Designing a minibinder against lysozyme g

The surface that this binder comes to cover on lysozyme g, from Euteleostomi, is built from several helices and a short loop. It offers a mixture of charged, polar and nonpolar side chains.

Target sequence: MGSHEMAEELKHMNKYKSIIKRVGRNHGVAPSVIAGIISRETRAGTGAGLDNGWGDNGNAFGLMQVDKNYHRPRGRWDSEEHLSQATGILVDIIGSVQKKFPSWTEEQQLRGGLAAYNMGLDNVHSYSEVDKKTTGGDYSKDVLARAQFYKSNDY

Starting binder, 75 residues: RTHFSFESLRSPRLQRLLRKAKKGELTEEEREQLFSKYIFYSNTVERFYKKGDFETAKKLEKLLNKYFKDFLASQ

Every structure and every gain or loss of binding described here is computed, with nothing measured at the bench. Changes are always made to the best design so far, initially the starting binder, which has no reliable placement on the target.

1. Problem: Binder serine 36, in helix 3, has no assignable contacts. What does changing serine 36 to arginine mean for target engagement? Solution: Probably no change in predicted engagement. The placement stays uncertain, and serine is retained.

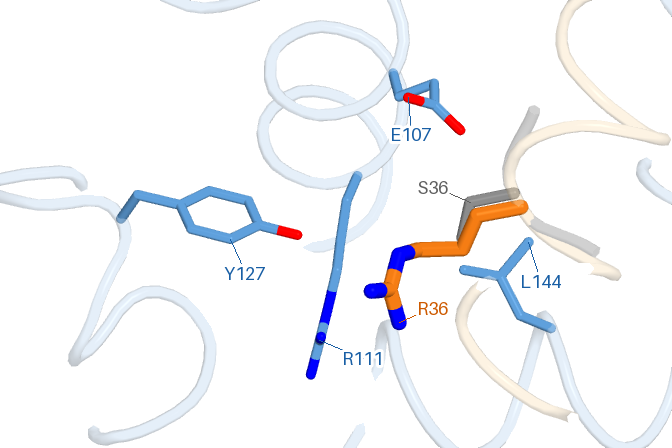
Serine 36 to arginine, with the old side chain gray, the new one orange, and target Glu107, Arg111, Tyr127 and Leu144 blue. These views use one predicted model apiece and draw its polar contacts as dashes; the text follows the consensus of the predictions, so the two can differ.

2. Problem: What do phenylalanine 35 to asparagine, lysine 37 to arginine and tyrosine 49 to asparagine together do to affinity? All sit in helix 3, without established partners. Solution: They reduce predicted affinity and are dropped. With no dependable pose, contacts cannot explain the loss, and no single change can be blamed.

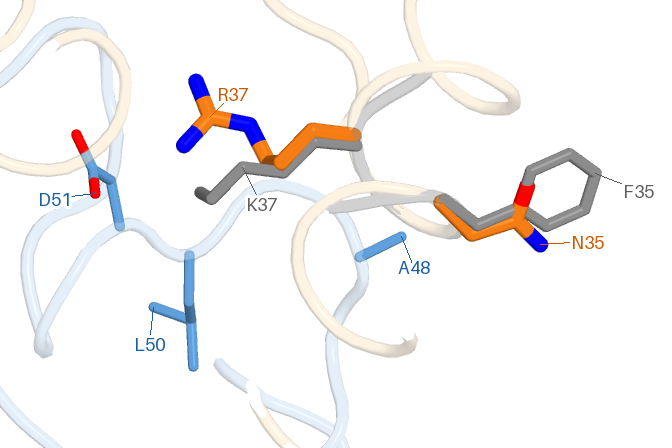
Lysine 37 to arginine and phenylalanine 35 to asparagine, with the old binder overlaid on the new pose beside target Ala48, Leu50 and Asp51.

3. Problem: In which direction does glutamate 46 to isoleucine shift affinity? This helix 3 glutamate also lacks known partners. Solution: Downward, the prediction says, so glutamate stays. The binder remains unsettled, leaving the cause unclear.

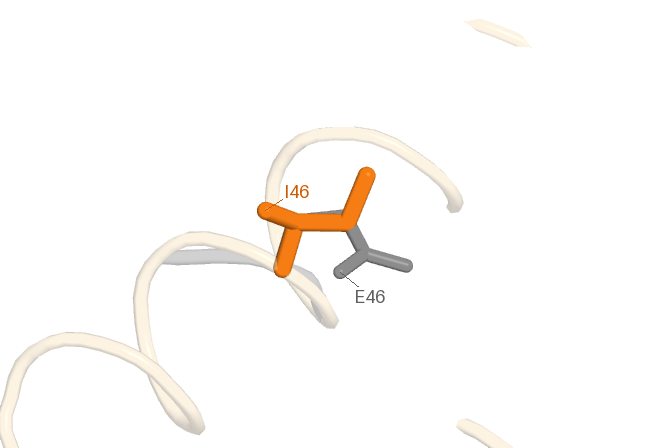
Glutamate 46 to isoleucine, with the old binder overlaid on the new pose and no target residue close enough to draw.

4. Problem: Glutamine 75 ends the binder in a loop, its contacts unknown. What follows for engagement from glutamine 75 to histidine? Solution: Modelled engagement is about the same. No clear pose emerges, and the change is set aside.

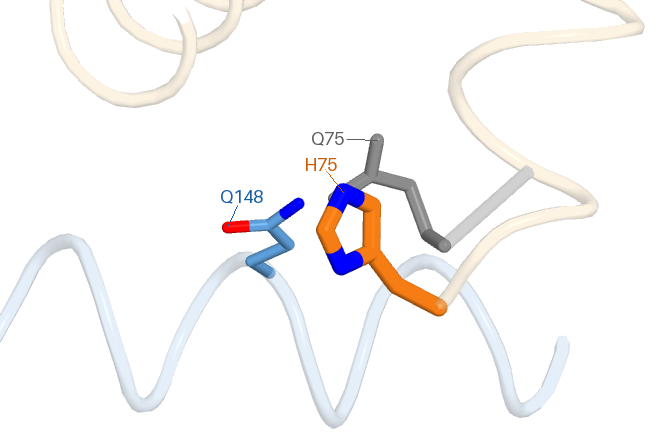
Glutamine 75 to histidine, with target Gln148.

5. Problem: Take serine 42 to alanine and tyrosine 49 to phenylalanine in helix 3, plus glutamine 75 to tyrosine, all at positions without defined contacts. What happens to affinity? Solution: Predicted affinity hardly moves. The docking is still uncertain, and none is kept.

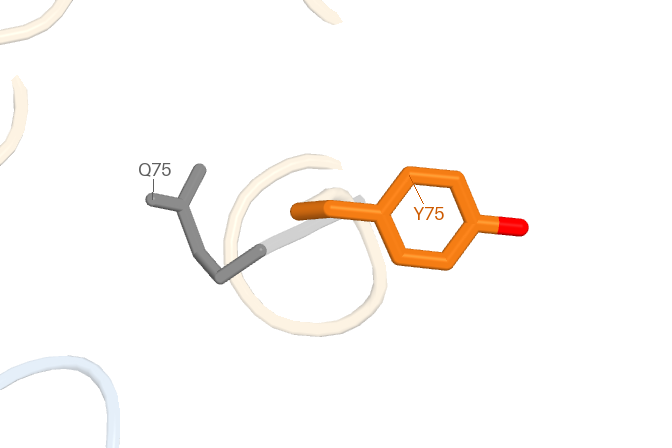
Glutamine 75 to tyrosine, with the old binder overlaid on the new pose and no target residue within drawing range.

6. Problem: Which way does phenylalanine 40 to leucine move affinity? The ring, on helix 3, has no partner we can trust. Solution: Sharply upward in the prediction, making this the best design so far. The binder now takes a definite position, with Leu40 against target Glu106, Glu107 and Leu110. A smaller aliphatic side chain plausibly fits between the target leucine and the glutamates' carbon stems where a rigid ring cannot.

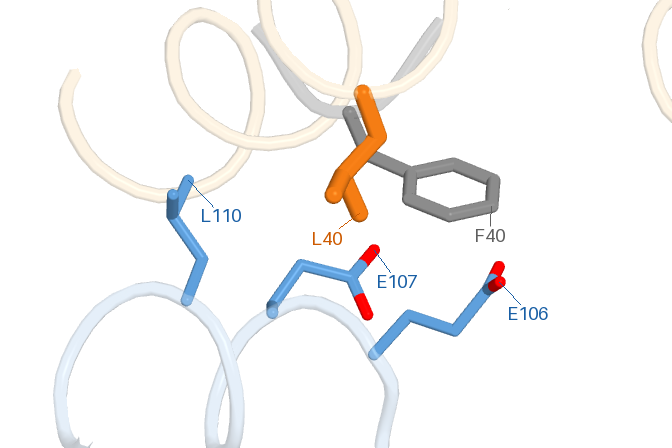
Phenylalanine 40 to leucine, with target Glu106, Glu107 and Leu110.

7. Problem: Binder Glu46 now rests against target Arg25 and Gly28, forming a salt bridge with the arginine. How does glutamate 46 to aspartate affect engagement? Solution: Predicted engagement is far weaker, and the change is discarded. The binder loses its defined pose. Aspartate keeps the charge but is one carbon shorter, which suggests that reach matters; it is also a poorer helix former.

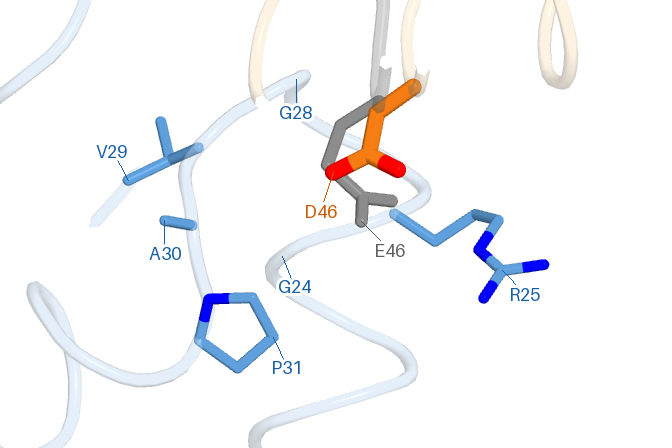
Glutamate 46 to aspartate, with target Gly24, Arg25 and Gly28 through Pro31.

8. Problem: Binder Ser36 now touches target Glu107. What does serine 36 to isoleucine do to affinity? Solution: It raises predicted affinity greatly, and Ile36 joins Leu40 in the best design so far. Isoleucine keeps the Glu107 contact and reaches target Leu144. Binder Glu32 gains a salt bridge to target Arg111, while binder Glu46 trades packing against target Arg25 for Val29. The likely benefit is burial of nonpolar surface that a small polar serine leaves uncovered.

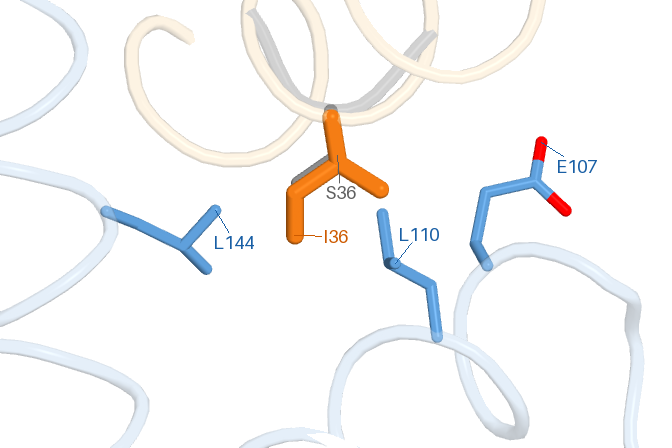
Serine 36 to isoleucine, with target Glu107, Leu110 and Leu144.

9. Problem: Arg1, in the binder's opening loop, only grazes target Gln98. In which direction does arginine 1 to proline shift affinity? Solution: Neither; computed affinity stays about level, and arginine remains. Proline makes no lasting contact, while binder Gln75 picks up target Gln148. The glancing contact seems to be worth little.

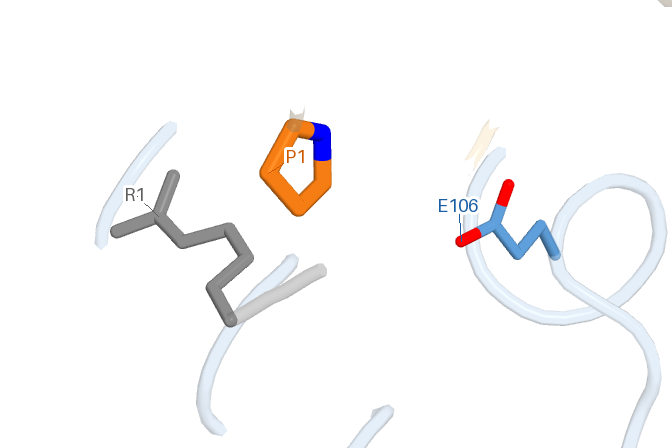
Arginine 1 to proline, with the old binder overlaid on the new pose near target Glu106.

10. Problem: Binder Phe35, in helix 3, nestles against target Leu144, Ala147, Gln148 and Lys151. What is the consequence of phenylalanine 35 to tyrosine for engagement? Solution: Much weaker predicted engagement, so phenylalanine stays. Tyrosine hydrogen-bonds to target Ser32 and the Ala147 backbone and keeps the other packing partners, but loses Leu144. Elsewhere, binder Asn43 meets target Val29, and binder Glu46 again leans on target Arg25. The hydroxyl may pull the ring out of its nonpolar seat, and new hydrogen bonds need not repay the cost of stripping water from a polar group.

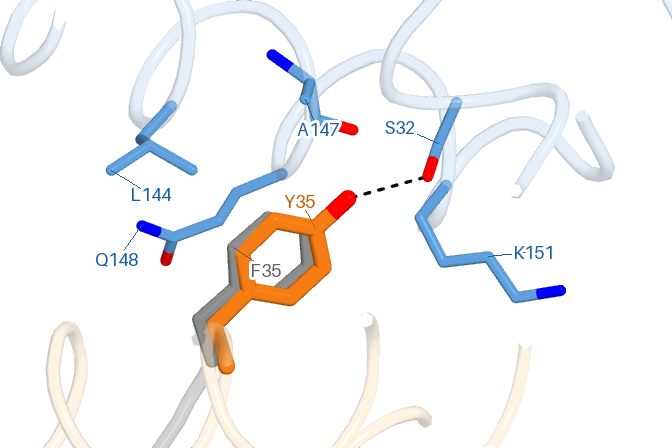
Phenylalanine 35 to tyrosine, with target Ser32, Leu144, Ala147, Gln148 and Lys151.

11. Problem: Binder Tyr49 lies against target Arg25. What does tyrosine 49 to aspartate do to affinity? Solution: It lowers modelled affinity and is not kept. Aspartate still touches Arg25, but binder Glu46 loses its salt bridge to that arginine, while binder Phe4 gains contact with target Glu107. A broad ring probably supports the arginine better than a short acid does, despite the attraction of opposite charges.

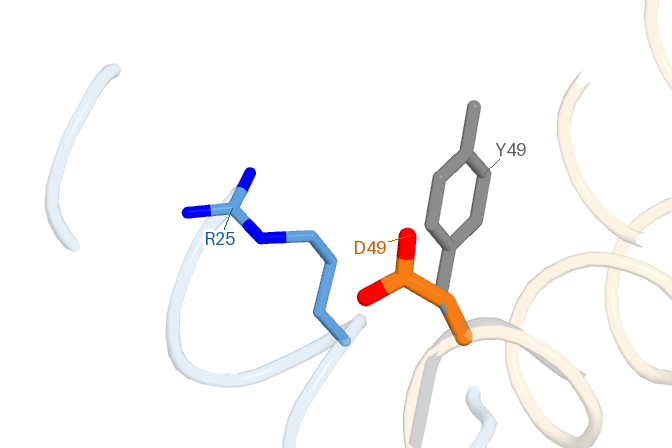
Tyrosine 49 to aspartate, with target Arg25.

12. Problem: Binder Phe4, in a loop, touches target Glu106; binder Phe35 occupies its seat by target Leu144; and binder Glu46 pairs with target Arg25 beside Gly28 and Val29. Where does affinity go with phenylalanine 4 to alanine, phenylalanine 35 to asparagine and glutamate 46 to arginine? Solution: Steeply downward in the prediction, and all are dropped. Ala4 has no stable partner. Asn35 hydrogen-bonds to the target Leu144 backbone but packs only against Gln148. Arg46 lies along target Arg25, Gly28, Val29 and Pro31 without a salt bridge. Binder Glu32 also loses its bridge to target Arg111, despite some new packing elsewhere. Lost ring burial and neighbouring positive charges could both hurt, but their shares cannot be separated.

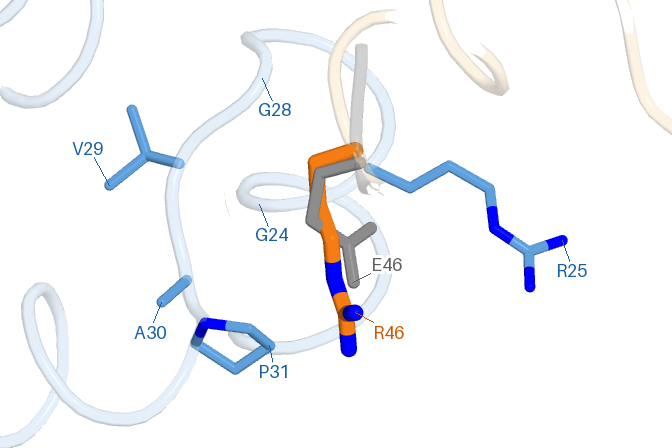
Glutamate 46 to arginine, with target Gly24, Arg25 and Gly28 through Pro31.

13. Problem: Binder Arg1 still brushes target Gln98. What should arginine 1 to serine mean for engagement? Solution: Little or no change is predicted, and arginine stays. Serine finds no consistent partner, again suggesting that this contact is dispensable.

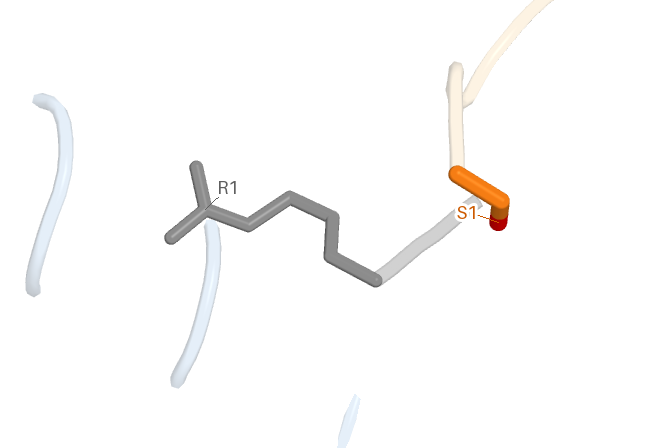
Arginine 1 to serine, with the old binder overlaid on the new pose and no target residue near enough to show.

14. Problem: What do tyrosine 41 to leucine, glutamate 46 to methionine and lysine 58 to glutamate do to affinity? Tyr41 in helix 3 and Lys58 in helix 4 make no persistent target contact, while Glu46 bridges to target Arg25 and touches Gly28 and Val29. Solution: They raise predicted affinity, and all three enter the best design so far. Met46 gives up the salt bridge but spreads across target Gly24, Arg25, Gly28, Val29 and Pro31. Binder Lys50 gains a backbone-to-backbone hydrogen bond with target Arg25, and binder Arg31 reaches target Gln148. Long, flexible methionine may mould itself to this glycine-containing stretch. Leu41 and Glu58 stay off the interface but could act through the fold, so the credit belongs to the set.

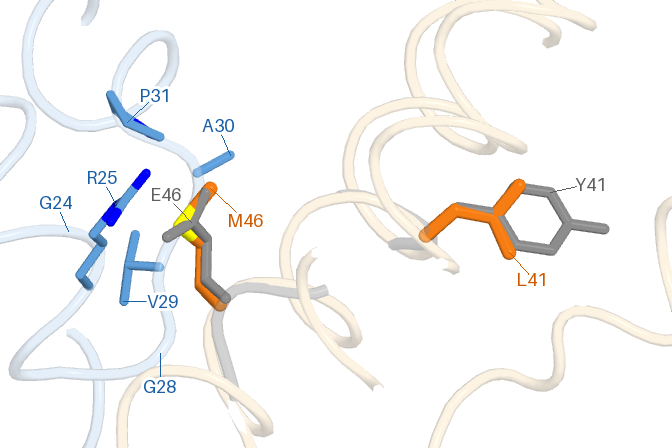
Glutamate 46 to methionine and tyrosine 41 to leucine, with target Gly24, Arg25 and Gly28 through Pro31.

15. Problem: Binder Phe4 touches target Glu106, binder Arg31 in helix 3 meets target Gln148, and binder Glu61 in helix 4 skims target Arg25. Which way do phenylalanine 4 to lysine, arginine 31 to lysine and glutamate 61 to glutamine shift affinity? Solution: Neither way appreciably, by prediction, and none is carried forward. No new side chain holds a contact. Binder Lys37 loses its salt bridge to target Glu107, while binder Gln75 gains a hydrogen bond to target Gln148. Either these contacts matter little or the effects cancel.

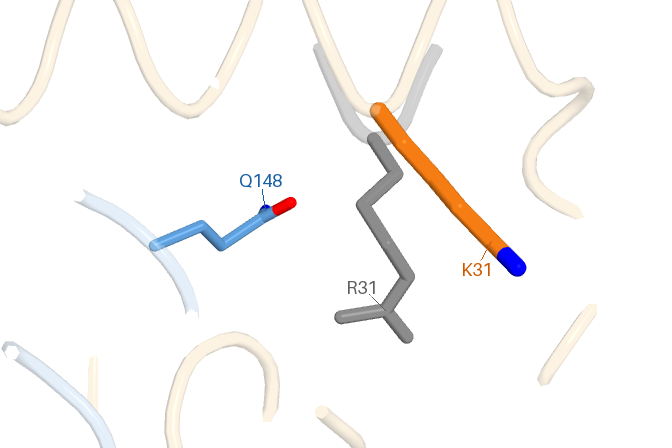
Arginine 31 to lysine, with target Gln148.

16. Problem: In the best design so far, binder Arg1 packs against target Gln98 and hydrogen-bonds to it. What follows for engagement from arginine 1 to methionine? Solution: Expected engagement is essentially unchanged, and arginine is retained. Methionine keeps no hold on the target, so even that hydrogen bond appears to add little.

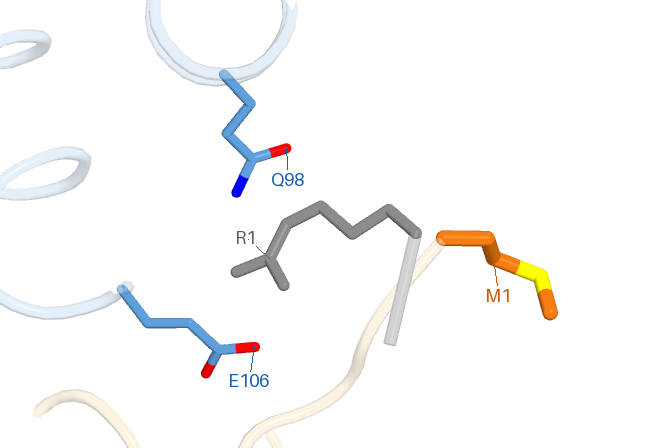
Arginine 1 to methionine, with target Gln98 and Glu106.

The best design overall is design 14, which carries Ile36, Leu40, Leu41, Met46 and Glu58. It has a confidently modelled interface and is predicted to bind far better than the start.

Final sequence: RTHFSFESLRSPRLQRLLRKAKKGELTEEEREQLFIKYILLSNTVMRFYKKGDFETAEKLEKLLNKYFKDFLASQ

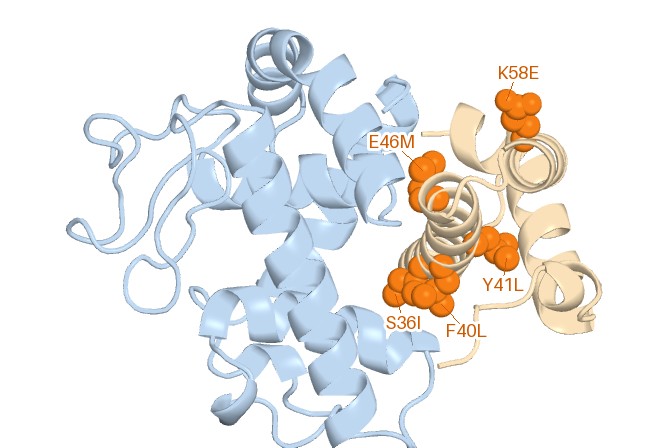
The whole final complex, with the target pale blue, the binder pale orange and the side chains that differ from the start as orange spheres.

What, then, does this target want? The predictions favor an interface carried by binder helix 3, with a nonpolar centre: leucine at 40 against target Leu110, isoleucine at 36 reaching target Leu144, and phenylalanine at 35 beside target Leu144 and Ala147. Binder Ile39, never varied, extends that centre over target Ala30, Val33 and Leu110. Around it, binder Glu32 pairs with target Arg111 and Lys141, and binder Lys37 with target Glu107, though neither residue is tested alone.

Near target Arg25, the predictions favor an aromatic ring at binder position 49 and a long, unbranched side chain without positive charge at 46, where methionine does best, albeit alongside other changes. They disfavor phenylalanine at 40, added polarity at 35, and aspartate at 46 or 49, and they are largely indifferent to the changes tried at the binder's two ends.